The site on this target, a pyridoxamine 5'-phosphate oxidase family protein from an unclassified Atopobium, mixes greasy helix faces with charged side chains and exposed backbone. A binder must cover the hydrocarbon without leaving polar groups unpaired. All structures and binding effects here are predictions, not experimental findings.

Target: MIRKDRQIKDVMALKGLLDACNVMHIGLSSDNGDPYVVPVSFGYKWDAALPSLYFHGASVGQKSSLLVNGARVCVEFDRFIRYDELQHGITARYQSLVGYGSVDVLTSYTDKAAALSYICLHCGYKKFNPTSCESLSDVMVWRINLDHLDGKQNLRSLS

Starting 76-residue minibinder: NSFEEVVEAFQEFTDPTKESLKDLLEYLRKRKEEAEAKMKGNEEAVIEYPFLDRLESDVTFMLRYGGFSFLYRRLR

The predicted pose of the binder on its target:
């Protein structure tokens, strides 16, 4: 059941929440049917109706075997603010984003450099340092093209 | 002097108007074209282009929706 009073409808509010989050949680289907969740540092670019998200990782591992071209993933972001005491209980004040999209494995030098630049910008670096890129060919870089993004929050109703 | 000056000017941009954002957008587009033209044989340009492209995307977003990007507070 959807709480309409908790939905974030304003696109600037959705972007602001995404800007405030440092970690993206990626939901994957593992081979045995267990859900698998991996936290990553991320970057993004939002020049269409929904953003494209970017992250990187090692060239080997369980995550890289699941993150193939066309794989469907869920992404989650959140901010915990505080617990508020109410007359008959406690409520959590929070913001969250949940999205769905498809994975691209980026292979060209130009695509990888762009994605790493977006990641570094989001993580607070002012510029990407090209002289430290000797291992760029060894890094795996992924893009998630979102086709769904839903924001929810529980904020204090002041004034 | 050019790339860092762009970032610094954008970070000091405290009261954007539609007109000032449009001027910034045009400047960013020109800088993107210059970086793109240099990308062959210039590693710095290969890095500058996507950074300028992301800044252009954010200014376009601000013009469309009338807001200011939270991201630039982190660059301080």
């Amino acid at each position: 059941m959807i709480r309409k009073d908790r939905q974030i409808k304003d696109v600037m509010a959705l972007k602001g929440l995404l800007d405030a989050c440092n970690v993206m949680h990626i939901g994957l289907s593992s081979d045995n049917g267990d859900p698998y969740v991996v936290p990553v540092s991320f970057g993004y670019k939002w020049d269409a109706a929904l953003p494209s998200l970017y992250f990187h990782g090692a060239s080997v591992g369980q995550k890289s075997s699941l993150l193939v071209n066309g794989a469907r993933v869920c992404v989650e972001f959140d901010r915990f603010i505080r617990y508020d005491e109410l007359q008959h209980g406690i409520t959590a004040r929070y913001q969250s984003l949940v999205g769905y999209g498809s994975v691209d494995v980026l292979t060209s030098y130009t695509d990888k450099a762009a994605a790493l630049s977006y990641i570094c910008l989001h993580c607070g670096y002012k510029k990407f340092n090209p002289t430290s890129c000797e291992s760029l060919s060894d890094v795996m870089v992924w893009r998630i093209n979102l086709d769904h993004l839903d924001g929810k929050q529980n904020l204090r109703s002041l004034s | 002097n050019s790339f860092e000056e762009v970032v610094e000017a954008f970070q000091e941009f405290t009261d954007p108007t539609k007109e000032s954002l449009k001027d910034l957008l045009e400047y960013l587009r020109k800088r993107k074209e210059e970086a793109e033209a240099k990308m062959k044989g210039n590693e710095e340009a290969v890095i500058e282009y996507p950074f300028l492209d992301r800044l252009e995307s954010d200014v376009t977003f601000m013009l469309r929706y009338g807001g200011f990007s939270f991201l630039y507070r982190r660059l301080r």

Each variant is compared with the template, the best design so far. Mutated residues belong to the binder, and the partners they touch belong to the target.

## Variant 1

In E4A/S57N/F61K/L75A, the original E4 grazes K127, S57 hydrogen-bonds to the W46 backbone, F61 covers V11, M12, K15 and W46, and L75 meets L121. With these mutations, predicted binding would probably be compromised. No reliable pose emerges. A charge on the greasy patch is a plausible culprit, though not isolated.

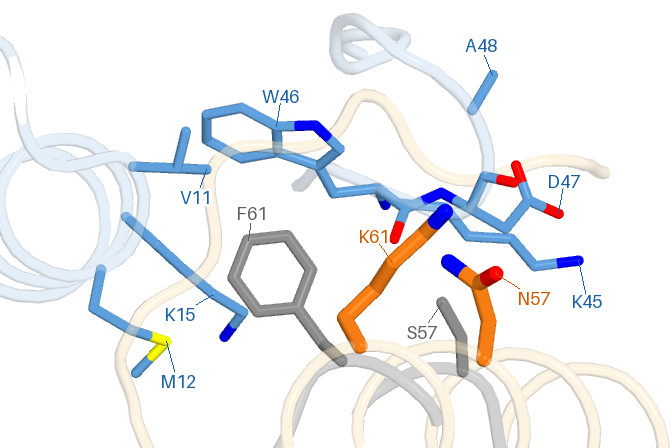
F61K and S57N on the template's pose near target M12, K45 and W46, with old side chains gray, new ones orange and target residues blue. Throughout, dashed lines are the polar contacts of just the one model drawn; only those that persist from model to model count as bonds in the text.

## Variant 2

F61E/Y65W/G67K/R74Q replaces three residues near M12, plus the loop arginine that hydrogen-bonds to N22, H122 and nearby backbone. Modelled binding is likely to be poorer. The placement is uncertain, perhaps because position 61 is again charged and glutamine offers fewer donors than arginine.

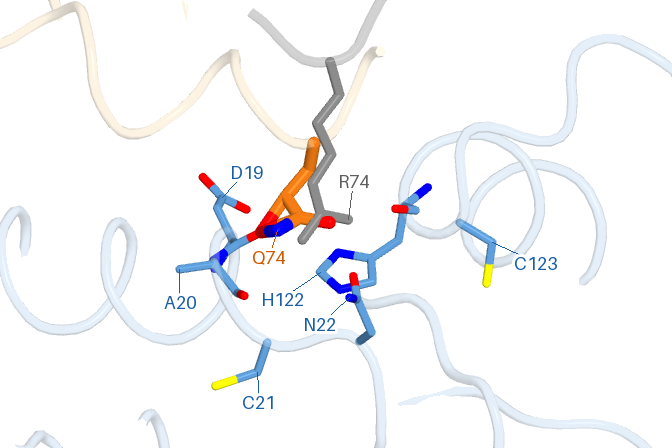
R74Q beside target D19, N22 and H122.

## Variant 3

Q11E/R54Y/D58E/R74H changes Q11, which brushes K126; R54, which bonds to Y44 and lies against Y118 and L121; D58, paired with K15; and R74 again. I'd call this neutral for predicted binding. Y54 still covers Y118 and L121 and E58 keeps the salt bridge, but H74 loses the arginine's hydrogen bonds. Removing a positive charge near target K15 may compensate.

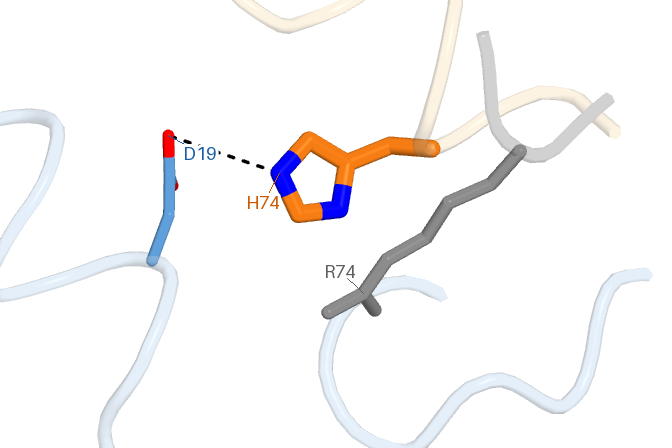
R74H near target D19, with the old binder laid onto the new pose.

## Variant 4

F3Y/E43D/P50S/D53F alters light contacts with K126 and Y109, a proline against A114 and S117, and an aspartate bonded to K45 and Y118. The expected binding would be compromised. No convincing complex forms. Phenylalanine cannot replace the aspartate's polar bonds, but the other mutations may share the blame.

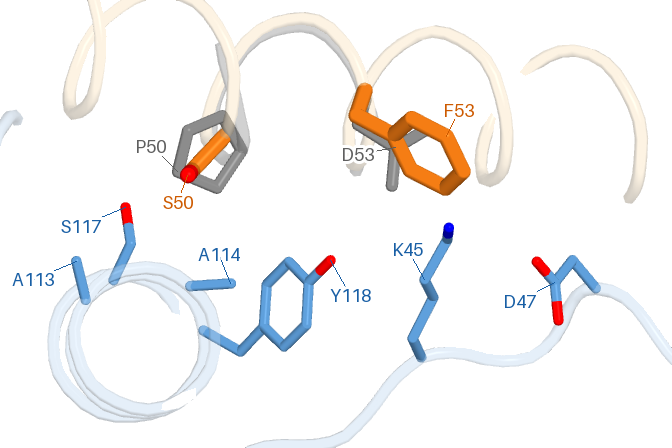
D53F and P50S on the template's pose near target K45, S117 and Y118.

## Variant 5

R74T changes only the arginine that bonds to N22, H122 and the backbone of D19 and C21. Predicted binding is likely to be poorer. The pose becomes unreliable, presumably because threonine cannot reach those acceptors, although variant 3 tolerates losing them in different company.

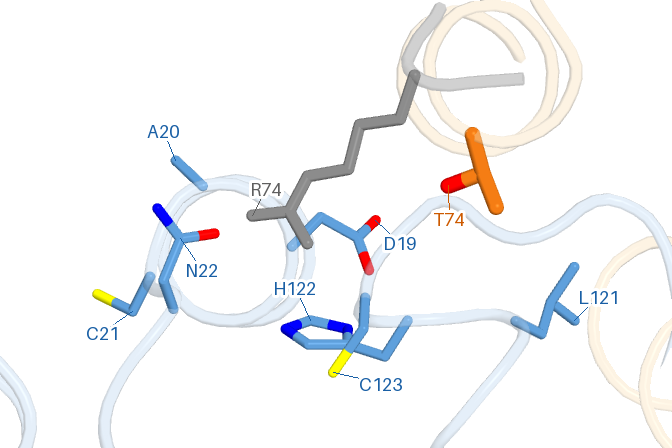
R74T on the template's pose near target D19, N22 and H122.

## Variant 6

E4L/R54D/R74P/L75F replaces residues touching K127, Y44, H122 and L121, respectively. I'd call it a predicted loser for binding, and it has no dependable pose. Aspartate may be too short and polar to cover Y118 and L121, while proline donates no hydrogen bonds.

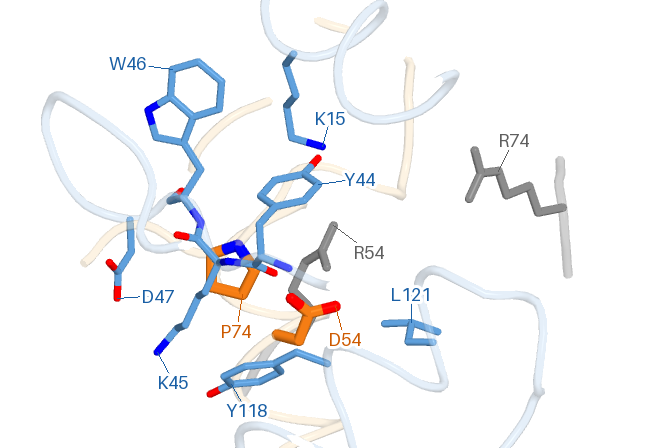
R74P and R54D on the template's pose near target Y44, Y118 and L121.

## Variant 7

E43D shortens a helix 3 glutamate that only skims Y109. If it were made, modelled binding would probably suffer. The binder no longer docks convincingly, which so slight a contact does not explain. This mutation could also account for variant 4.

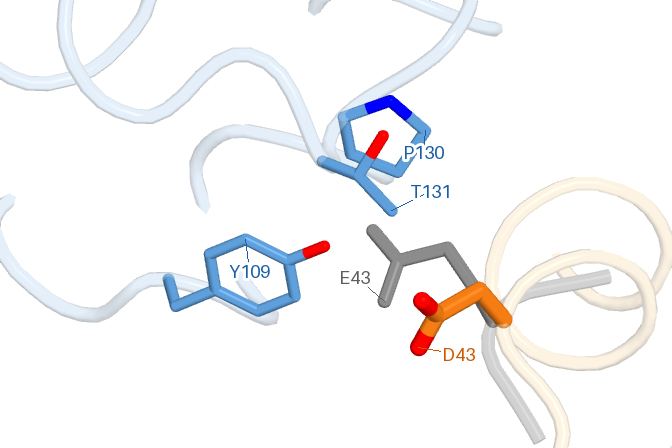
E43D near target Y109, P130 and T131.

## Variant 8

F3A/E4M/F61R/L75Y changes glancing contacts with K126 and K127, the ring over V11, M12 and W46, and the leucine on L121. Computed binding is likely to be weaker, with no settled pose. Arginine at 61 may suit the greasy patch poorly and repel target K15.

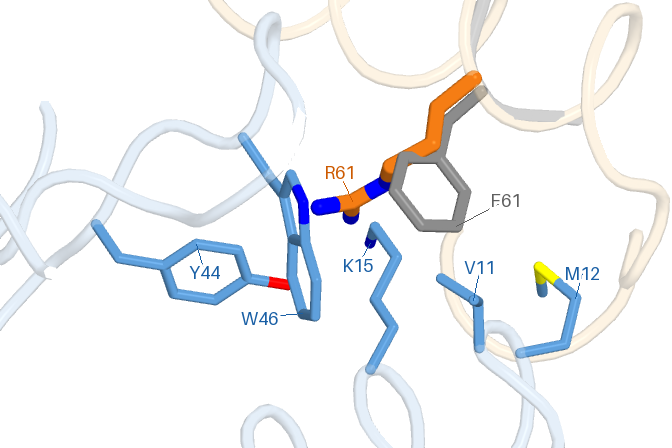
F61R on the template's pose near target V11, M12, K15 and W46.

## Variant 9

D53S/Y65M/L71Y/R74S replaces the partner of K45, the tyrosine on V11 and M12, a leucine on L121 and the loop arginine. I'd call this a loser for expected binding. Its position is unresolved, plausibly because two serines cannot sustain the former polar networks.

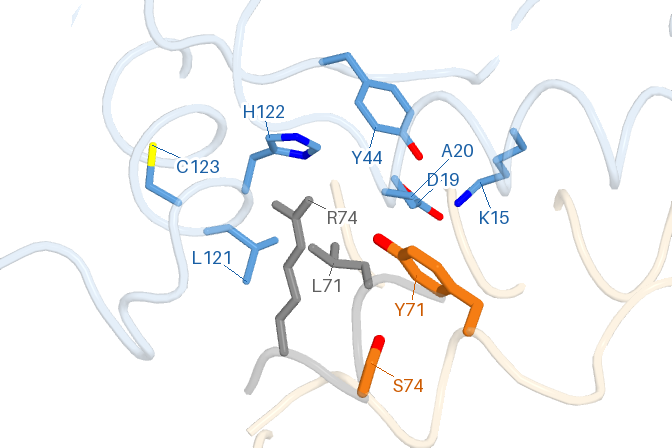
R74S and L71Y on the template's pose near target D19, L121 and H122.

## Variant 10

M39E/G67P/S69Q/F70L is confined to loops: M39 grazes T110, G67 grazes M12, S69 skims K15 and D19, and F70 rests on D19 and A20. Predicted binding would probably be compromised. No trustworthy pose results; proline may distort the loop, or leucine may cover too little.

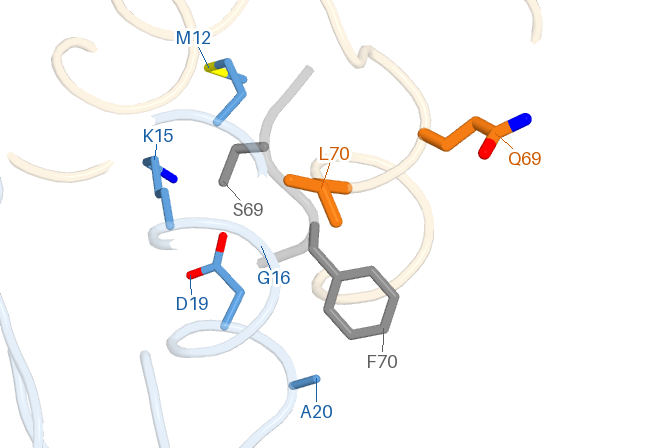
F70L and S69Q near target K15, D19 and A20.

## Variant 11

I47L/D53N/R54K/F61A runs along helix 3, changing contacts with F128 and P130, K45, Y44 and W46, respectively. Modelled binding is likely to be poorer, and the docking is doubtful. Losing both the K45 salt bridge and the ring at 61 is a reasonable explanation.

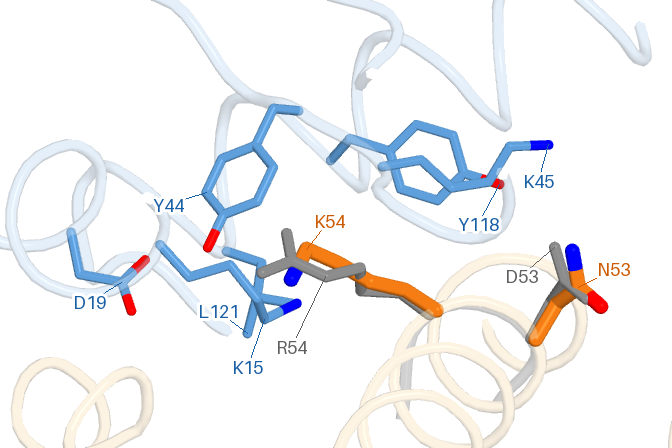
R54K and D53N near target Y44, K45 and Y118.

## Variant 12

P50G removes the helix 3 proline that sits against A114 and S117. I'd call it a big winner for predicted binding, and it becomes the template. Glycine only brushes S117 and Y118, but binder F51 now reaches S117 and C120. Binder S57 trades its W46 backbone bond for one to D47, and R74 loses a bond to H122. Removing the ring probably lets the two helices settle closer.

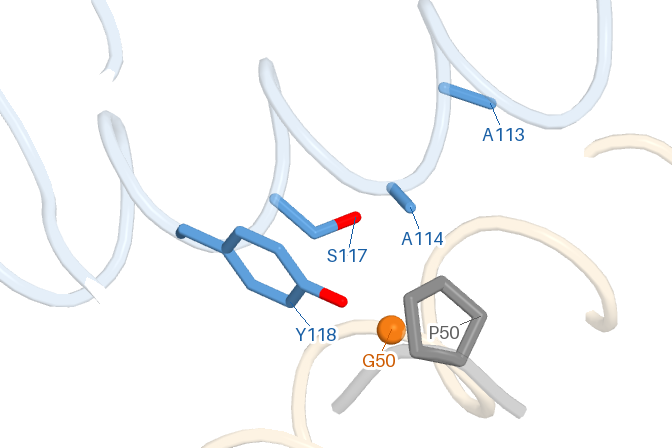
P50G facing target A114, S117 and Y118.

## Variant 13

M39R changes a loop residue with no lasting target contact in this template. Expected binding would be essentially untouched, so the template stays. Arginine finds no steady partner either, which probably explains the result despite small contact shifts elsewhere.

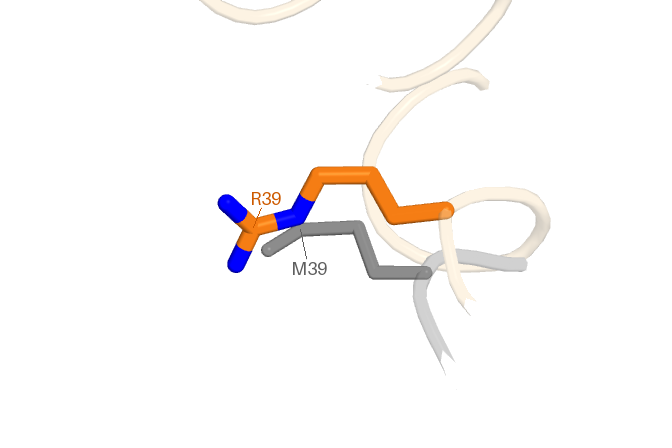
M39R, with no target residue close enough to be drawn.

## Variant 14

D58F/M62D/S69H/R74K replaces D58 and S69, both now bonded to K15, along with M62, which grazes M12, and R74, bonded to N22 and the H122 backbone. Predicted binding is likely to be far poorer. No credible pose remains. Stripping target K15 of these polar partners may contribute.

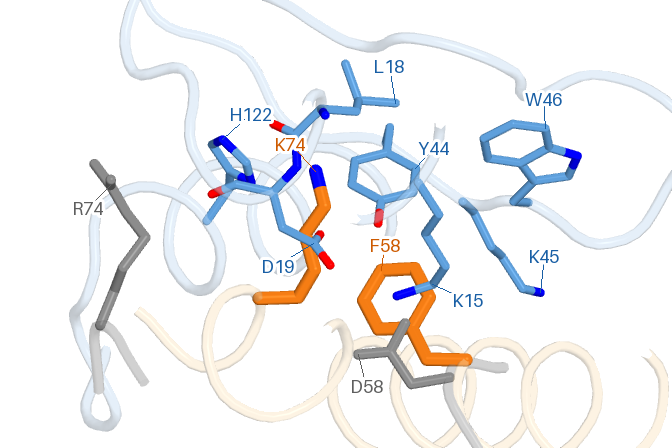
R74K and D58F on the template's pose near target K15, D19 and H122.

## Variant 15

F3L/V7L/E43K/R54K changes two helix 1 residues near K126; E43, now bonded to the S132 and C133 backbone; and R54, which pairs with D19 and bonds to Y44 but sits close to K15. I'd call it a predicted winner for binding, and all four mutations carry forward. L3 and L7 stay by K126, and K43 lies against Y109. K54 gives up D19 but keeps the Y44 backbone bond and covers Y118 and L121. Relief of repulsion from K15 may help, but no mutation is isolated, and R54K also appears in unsuccessful variant 11.

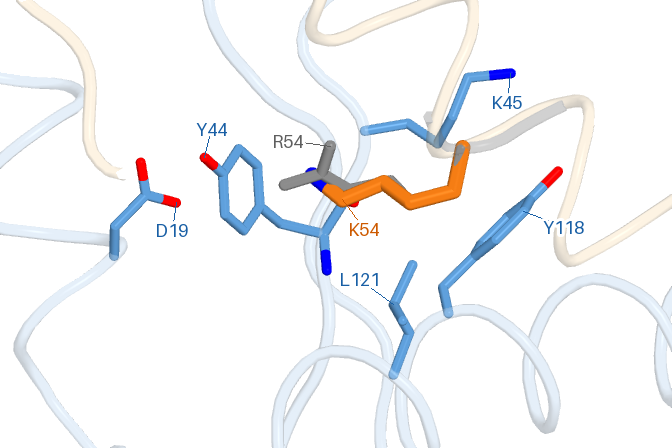
R54K near target D19, Y44, Y118 and L121.

## Variant 16

In M39R/K40D/G41T/V46A, the original M39 skims T110, K40 and G41 have no steady partners, and V46 touches Y109 and T110. Modelled binding would probably be improved, making this the template. R39 now hydrogen-bonds to the T110 backbone, D40 brushes T110, T41 stays free, and A46 retains Y109. Since M39R alone is neutral on an earlier template, the smaller alanine or altered loop may let arginine reach its partner.

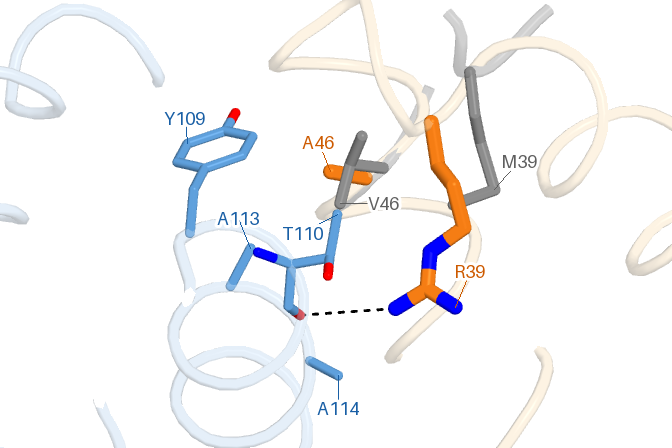
V46A and M39R beside target Y109 and T110.

## Variant 17

D40S/N42V/G50N/D58F changes light loop contacts with T110 and Y109, the glycine facing A114, S117 and Y118, and the salt bridge to K15. Computed binding is likely to be much poorer, with no dependable pose. Asparagine may crowd the target helix, and phenylalanine cannot pair with K15; their effects cannot be separated.

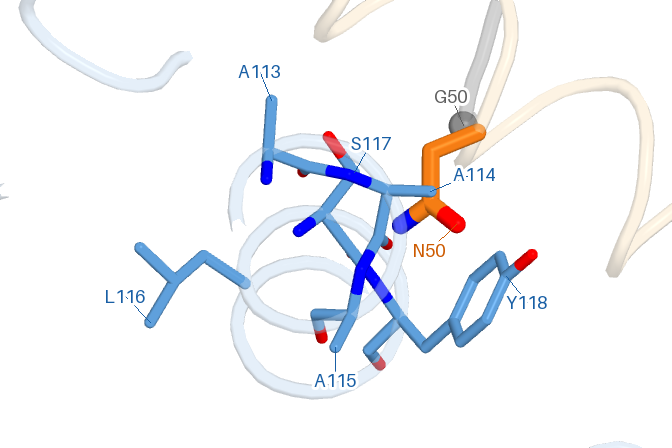
G50N on the template's pose near target A114, S117 and Y118.

## What the target wants

Variant 16 is the best overall, with a confidently modelled interface and predicted binding far better than the start. It carries F3L/V7L/M39R/K40D/G41T/E43K/V46A/P50G/R54K.

Final binder: NSLEEVLEAFQEFTDPTKESLKDLLEYLRKRKEEAEAKRDTNKEAAIEYGFLDKLESDVTFMLRYGGFSFLYRRLR

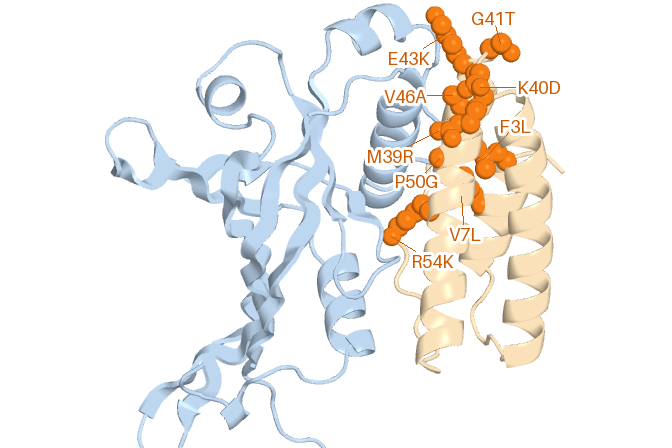
The final complex, with the target pale blue, the binder pale orange and side chains changed from the start as orange spheres.

The predictions favor a binder whose helix 3 carries the interface. Glycine at 50, facing target S117, is the only improvement traced to one mutation. Hydrophobic I47 covers target F128 and P130, F51 meets C120, and aromatic F61 and Y65 cover V11 and M12. Acids at 53 and 58 pair with target K45 and K15, while a long side chain at 54 spans Y118 and L121.

At the edges, binder E4 and E8 pair with target K127 and K126, R39 bonds to the T110 backbone, and L75 covers L121. A tail arginine supplies donors to target N22 and H122, although in the final model it is R73 rather than R74.

The predictions argue against R74T and E43D, each tested alone on the starting design. On weaker evidence from combined mutations, they also discourage side-chain bulk at 50, charge or alanine at 61, and removing the acids at 53 and 58.